# A minibinder against a Stenotrophomonas pilus chaperone

A glutamine in one of the target's strands marks this site, hydrogen-bonding to the starting binder's backbone at both a helix end and a strand. The target is a pili assembly chaperone N-terminal domain-containing protein from Stenotrophomonas, and the binder has 69 residues. All structures and effects on binding here are a model's presumably reasonable guesses, not measurements.

Target sequence: MADHHLLSPGRTRLGVVLAALLLGGTAQALEVSPLRVELGPGQPDAELWLYNDSAQPWTGQARLYAWDQATHEERLQPTAALAVSPAALQVPAHARQRLRVVRLGPAPVAEQGYRLVLRAGAESPPVQVSLPVFVAGAAASPAPALAVRLLDAGEPAVLELYNGGARHARLADLAWVAANGQTRPILPGLAGYVLAGQTRRWVLPGTAEAYRDGRFSARIGDQAAQLLDALAPSIATGTPAGL

Starting binder: MSDYDKASMGDLSPKTIRALKRRLEEAMGPFASNDASNIIILRRLSKNRFRFTFESGKEVEVTLTDEDL

Computed backbone of the complex, before any changes:
């Protein structure tokens, strides 16, 4: 058991992204805050803000999509389960615009993932934004529950994570921990999301053999790095454990 | 082309989206697929130049040829 990830507990999501956007985009800077939207238990709506930090008016549209990770893809589908207001956007130069995301029906049984997509109109600086939106399910104290396996393949190795929990996992600082306790970084920073009840894959450097004598670790949400549980092989199928 | 790509990349043609994904993979190496769902902002800087911003704050610029468009 080794835990080597106590170096950066206080990262702010907004500050890092906003600084990078401003430095990279001298003529146009549509900023969005927050960069993740959550409708918590008993909260049928949430808000976010657009900031037009340019000398030109910004026009565009907002649209919501249901999000899933079926078939090892990030899939988006039109949805009537949420609405965004306003959907037609006109933000004057140097001004801000509030958006509200509203759940249109009762709280779902299980947590649901969505994407809010902001798209510039033809007359505005071309920018497109895709933000995750999470709608809480009914579970008390929902948590992610990740299990991992290495797919049985040659090169490159593929890591598969299954989230059997009732809350999405925001995965960061994916690393491999050798039997001797030494940690080897794989994906520093954000590695991605595994939605509740879903599976996601990562391509790893090297072959599966390079990872056999150790365990994977990651930060999940705002928690410190932790070792990930192995996905148990199925005895009833006779299929060996693997990728 | 996935539904995510269509929704995330706006009104770009399927040809242009495929070219952007290919150039992104070339710029980021064989593990680019690990970042695909983490893109939050796509900016077109000029006719041929694009910038991807990931949730981590990483930025990658990609240049397409005229034939790619």

Each mutant makes one swap in the running best, initially the starting binder, and is compared with it.

## The loop at 55, helix 1 and strand 1

What happens to binding when the binder carries E55K?

Result: Predicted binding deteriorates. E55 rests against target L190 and Y193 and hydrogen-bonds to the tyrosine, whereas the mutant cannot be placed reliably. A positive charge may suit this arginine-rich site poorly.

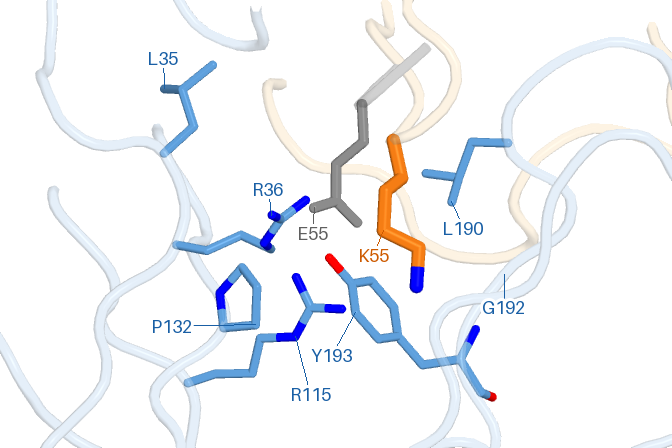
E55K laid onto the earlier pose, with the old side chain gray, the new one orange and target residues, including R36, L190 and Y193, blue. Each close-up shows one of several predicted models, with close polar atoms joined by dashes; the description keeps to bonds found in a majority of the models.

Can I order D3S without worrying about losing binding?

Result: Yes, binding is expected to improve greatly. D3 touches target L76 and hydrogen-bonds to Q77; serine bonds to the L76 backbone instead. A small, neutral hydroxyl may fit better beside acidic target E74. D3S joins the running best.

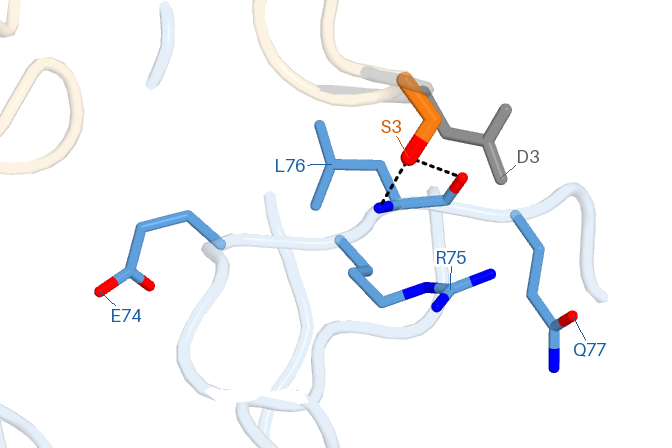
D3S beside target E74, L76 and Q77.

Does R43K help, hurt or make no difference?

Result: It hurts predicted binding. R43 contacts target A29 and V127 and hydrogen-bonds to the L30 backbone. Lysine keeps only V127, suggesting that positive charge cannot replace arginine's reach and hydrogen-bond donors.

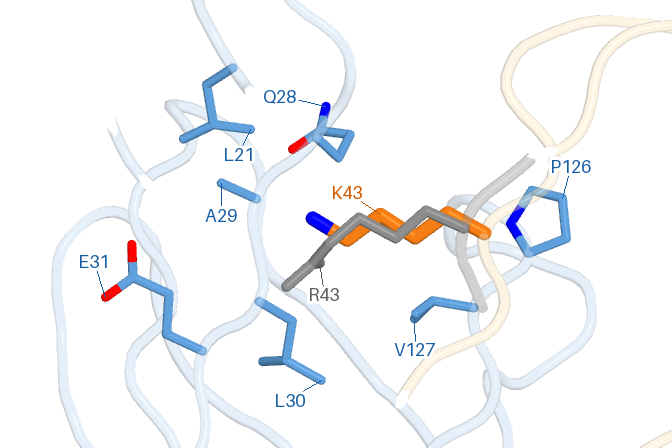
R43K with target A29, L30 and V127.

Does S3I compromise binding?

Result: Yes, modelled binding is compromised. Isoleucine lacks the hydroxyl for bonding to the backbone of target L76 and meets Q128 in a shifted pose. Binder M1 and M9 gain contacts, but binder Y4 loses its hold on target E74, L76 and R115.

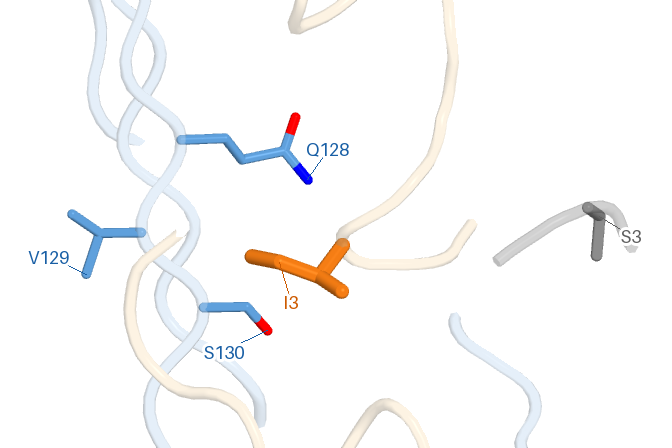
S3I in the new pose, near target Q128, V129 and S130.

What is the effect of A7G on binding?

Result: Negative, and strongly so in the prediction. A7 nestles against target Y65 and L76, while glycine makes no lasting contact. The binder shifts, and its S3 and Y4 lose hydrogen bonds. The methyl group probably both fills space and steadies helix 1.

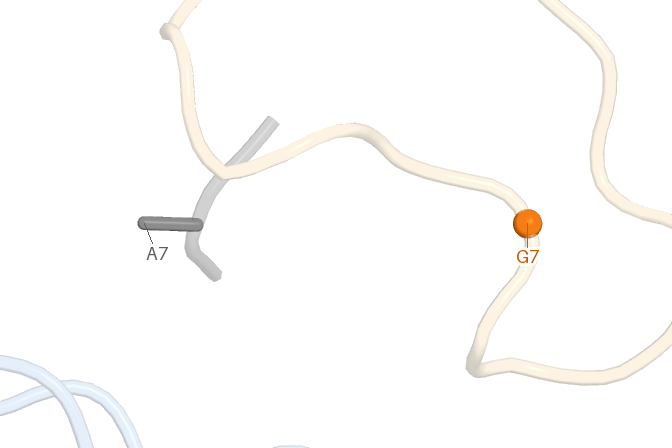
A7G, with the old binder laid onto the new pose.

How does Y4V affect the thermodynamic favourability of binding?

Result: Computed favourability falls sharply. Y4 lies against target E74, L76 and R115 and hydrogen-bonds to R115 and S130. With valine, no dependable pose emerges, plausibly because it has neither the ring nor the hydroxyl.

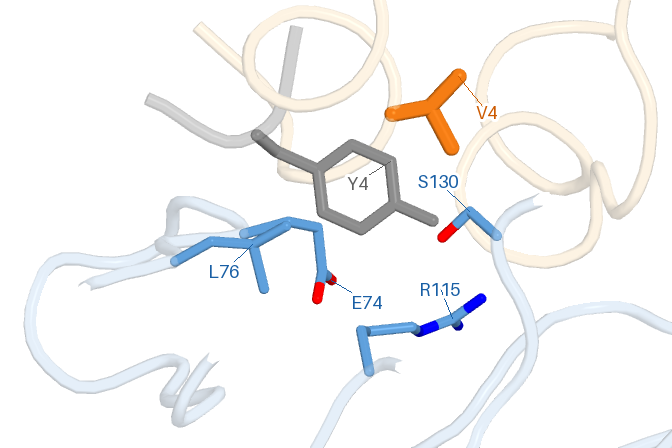
Y4V laid onto the earlier pose, among target E74, L76, R115 and S130.

What happens to binding when the binder carries I41W?

Result: Predicted binding deteriorates badly. I41 sits against target V129, where binder and target strands pair. The mutant's placement is uncertain; tryptophan may be too bulky to let those strands meet.

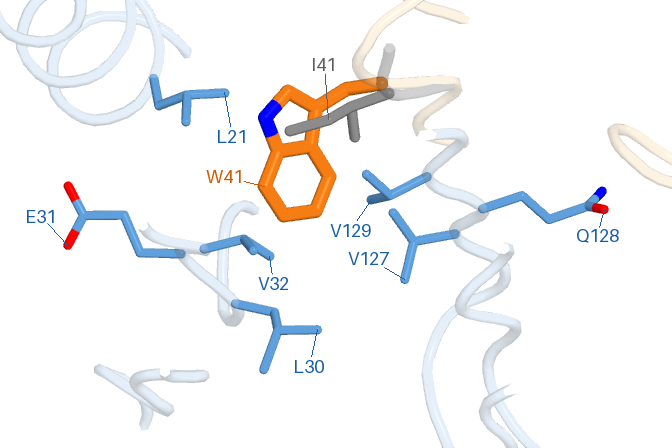
I41W near target L30, V127 and V129.

## The loop at 30 and 31, and helix 3

Can I order F31V without worrying about losing binding?

Result: Yes, binding is expected to hold about steady. F31 contacts target V203, L204 and P205, while valine finds L187, so one hydrophobic contact may substitute for another. The running best keeps F31.

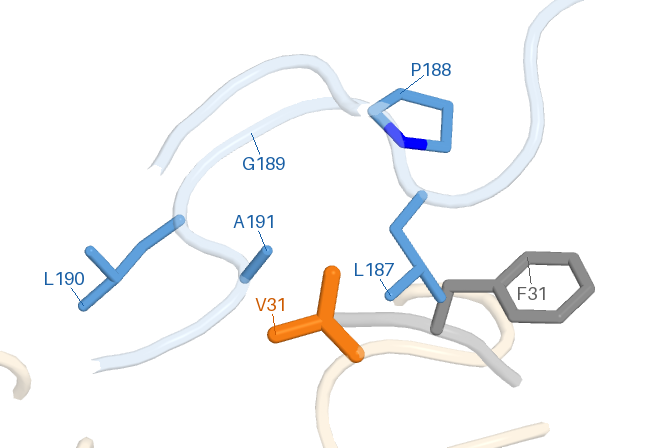
F31V in the new pose, beside target L187 and L190.

Is P30Q helpful, harmful or neutral?

Result: Helpful, by prediction. P30 has no stable target contact, whereas glutamine reaches target L187. Binder F31 and R43 also gain target P156 and Q28, respectively. Binder D35 loses a salt bridge to target R200 but escapes the like charge of E74, so the benefit may have several sources. P30Q is carried forward.

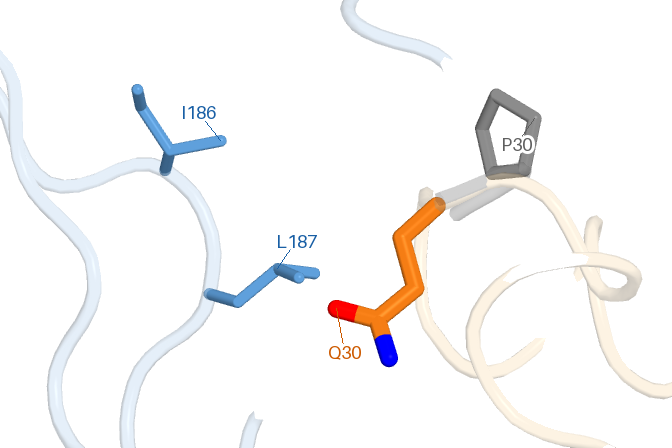
P30Q beside target I186 and L187.

Does A36I compromise binding?

Result: Yes, modelled binding suffers severely. A36 only grazes target E74, and isoleucine finds no steady partner. Binder F31 loses target P156 and V203, and binder R43 loses target Q28. The local contacts explain little, though a branched side chain could disturb helix 3.

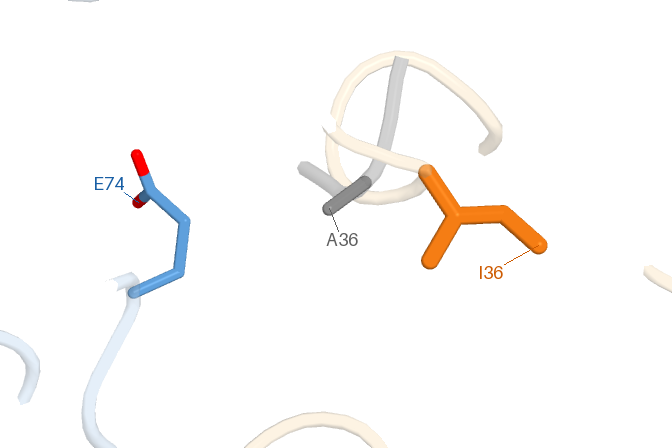
A36I near target E74.

## Helix 1, its adjoining loop and strand 1

What is the effect of D11L on binding?

Result: Negative, with a large predicted loss. D11 just brushes target R119 and Q128, yet the leucine mutant has no trustworthy pose. Attraction between aspartate and R119 may matter more than such light contact suggests.

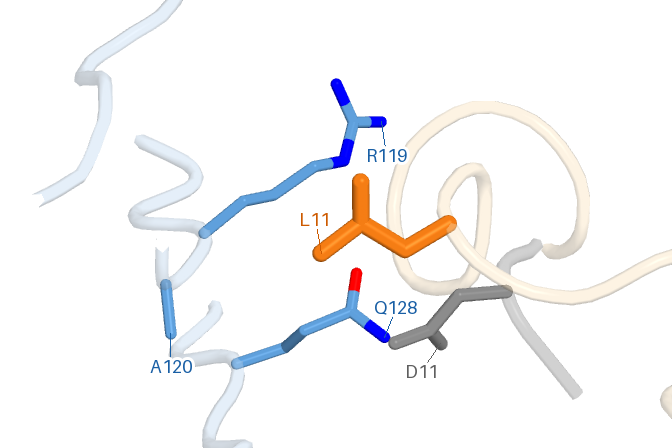
D11L with target R119, A120 and Q128.

How is the favourability of binding affected by R43H?

Result: Computed favourability drops steeply. R43 now touches target Q28 and V127, bonds to the L30 backbone and forms a salt bridge with E31. Histidine retains only V127, and a new bond from binder N38 to the target L190 backbone does not compensate. Shorter and mostly uncharged, histidine seems an even poorer substitute than lysine.

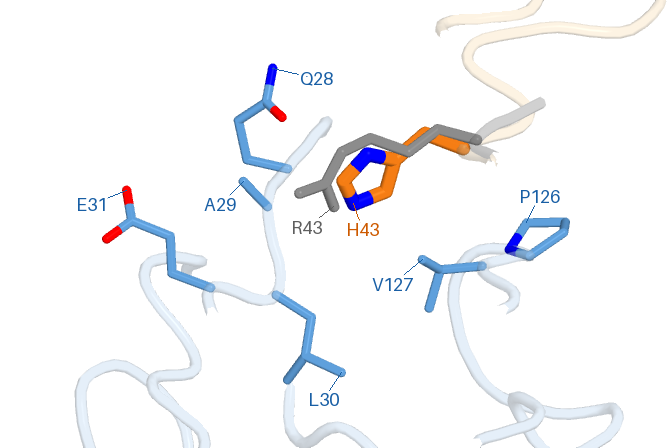
R43H with target Q28, L30, E31 and V127.

What happens to binding with S8F?

Result: Predicted binding improves. Serine skims target V117, R119, Q128 and S130, while phenylalanine settles across Q128, V129 and S130, probably covering underused strand surface. Elsewhere contacts are traded: binder I40 gains target L35, for example, while binder M9 loses its backbone bond to target Q128. S8F joins the running best.

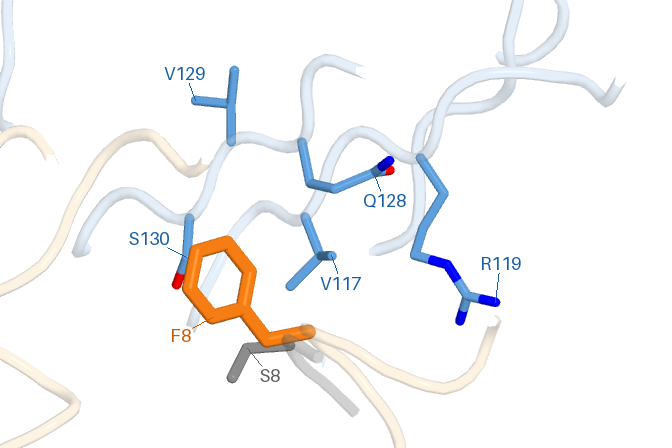
S8F beside target Q128, V129 and S130.

Can I order Y4D without risking binding?

Result: No, binding is expected to drop greatly. Aspartate still touches target E74 and L76 but loses tyrosine's packing against R115 and its hydrogen bonds to R115 and S130. It is probably too short, and E74 may repel it.

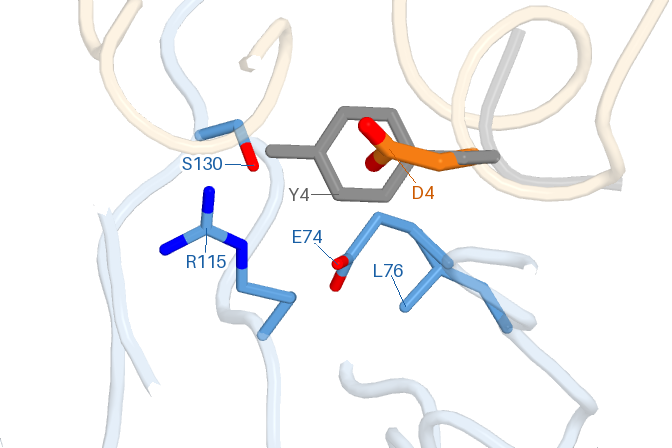
Y4D among target E74, L76, R115 and S130.

Does Y4E help, hurt or change nothing?

Result: It hurts predicted binding badly. Of tyrosine's partners, glutamate keeps only target L76. Binder S3 gains packing there too, while binder R43 loses target A29. Together with valine and aspartate, this suggests a need for tyrosine's hydroxyl-tipped ring.

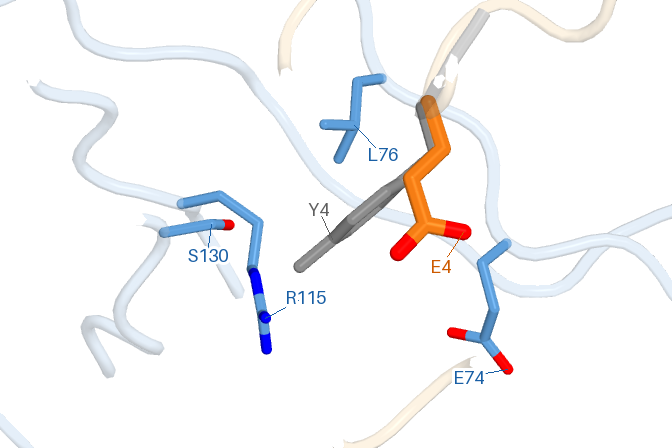
Y4E among target E74, L76, R115 and S130.

## The patch around target V203

Does F31P compromise binding?

Result: It doesn't; modelled binding strengthens. Proline keeps target V203 and gives up L204 and P205. Meanwhile binder A7 regains target L76, and binder S37 meets target W67 and hydrogen-bonds to E74. As valine suggested, the aromatic ring seems dispensable, and proline may shape the loop to seat helix 3 better. F31P is kept.

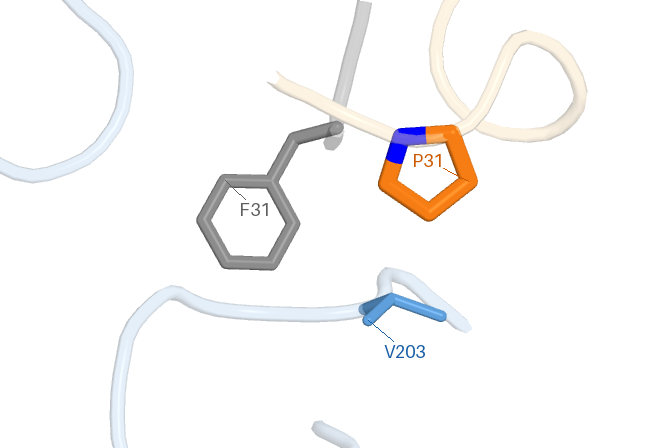
F31P in the new pose, beside target V203.

How does N34D affect the favourability of binding?

Result: Computed favourability goes down. N34 leans on target W202, bonds to the V203 backbone and uses its own backbone to bond to R200. Aspartate hardly reaches V203, probably because it lacks asparagine's hydrogen-bond donor. Binder Q30 and N38 gain contacts, but A7 and S37 lose those just acquired. N34 stays.

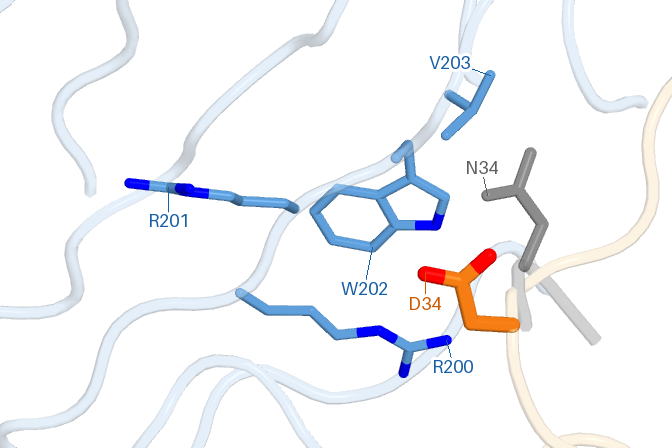
N34D with target R200, W202 and V203.

## The whole interface

The best design carries D3S, S8F, P30Q and F31P. It is predicted to bind far better than the start, with a confidently modelled interface.

Final binder: MSSYDKAFMGDLSPKTIRALKRRLEEAMGQPASNDASNIIILRRLSKNRFRFTFESGKEVEVTLTDEDL

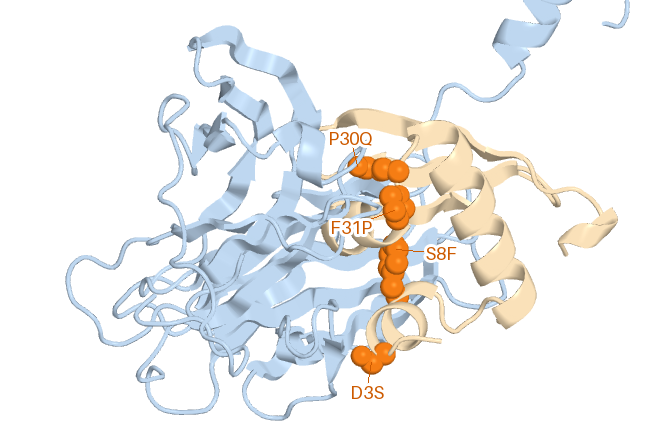
The final complex, with the target pale blue, the binder pale orange and the side chains from D3S, S8F, P30Q and F31P as orange spheres.

In binder helix 1, the predictions favor a small hydroxyl at 3 for the target L76 backbone, tyrosine at 4 for R115 and S130, alanine at 7 against Y65, and phenylalanine at 8 across Q128 to S130. Binder strand 1 pairs with the target through the backbones of 40, 42 and 44, and does best with isoleucine at 41 and arginine at 43.

Acidic side chains are favored at binder 11 and 55, where the final model has salt bridges to target R119 and to R36 and R170, respectively. Glutamine at 30, proline at 31 and asparagine at 34 suit the patch around target V203, while polar binder S37 and N38 supply hydrogen bonds from helix 3.

The predictions advise against added bulk at binder 3, 36 or 41, glycine at 7, replacing Y4 or R43, removing the acids at 11 or 55, and turning the amide at 34 into an acid.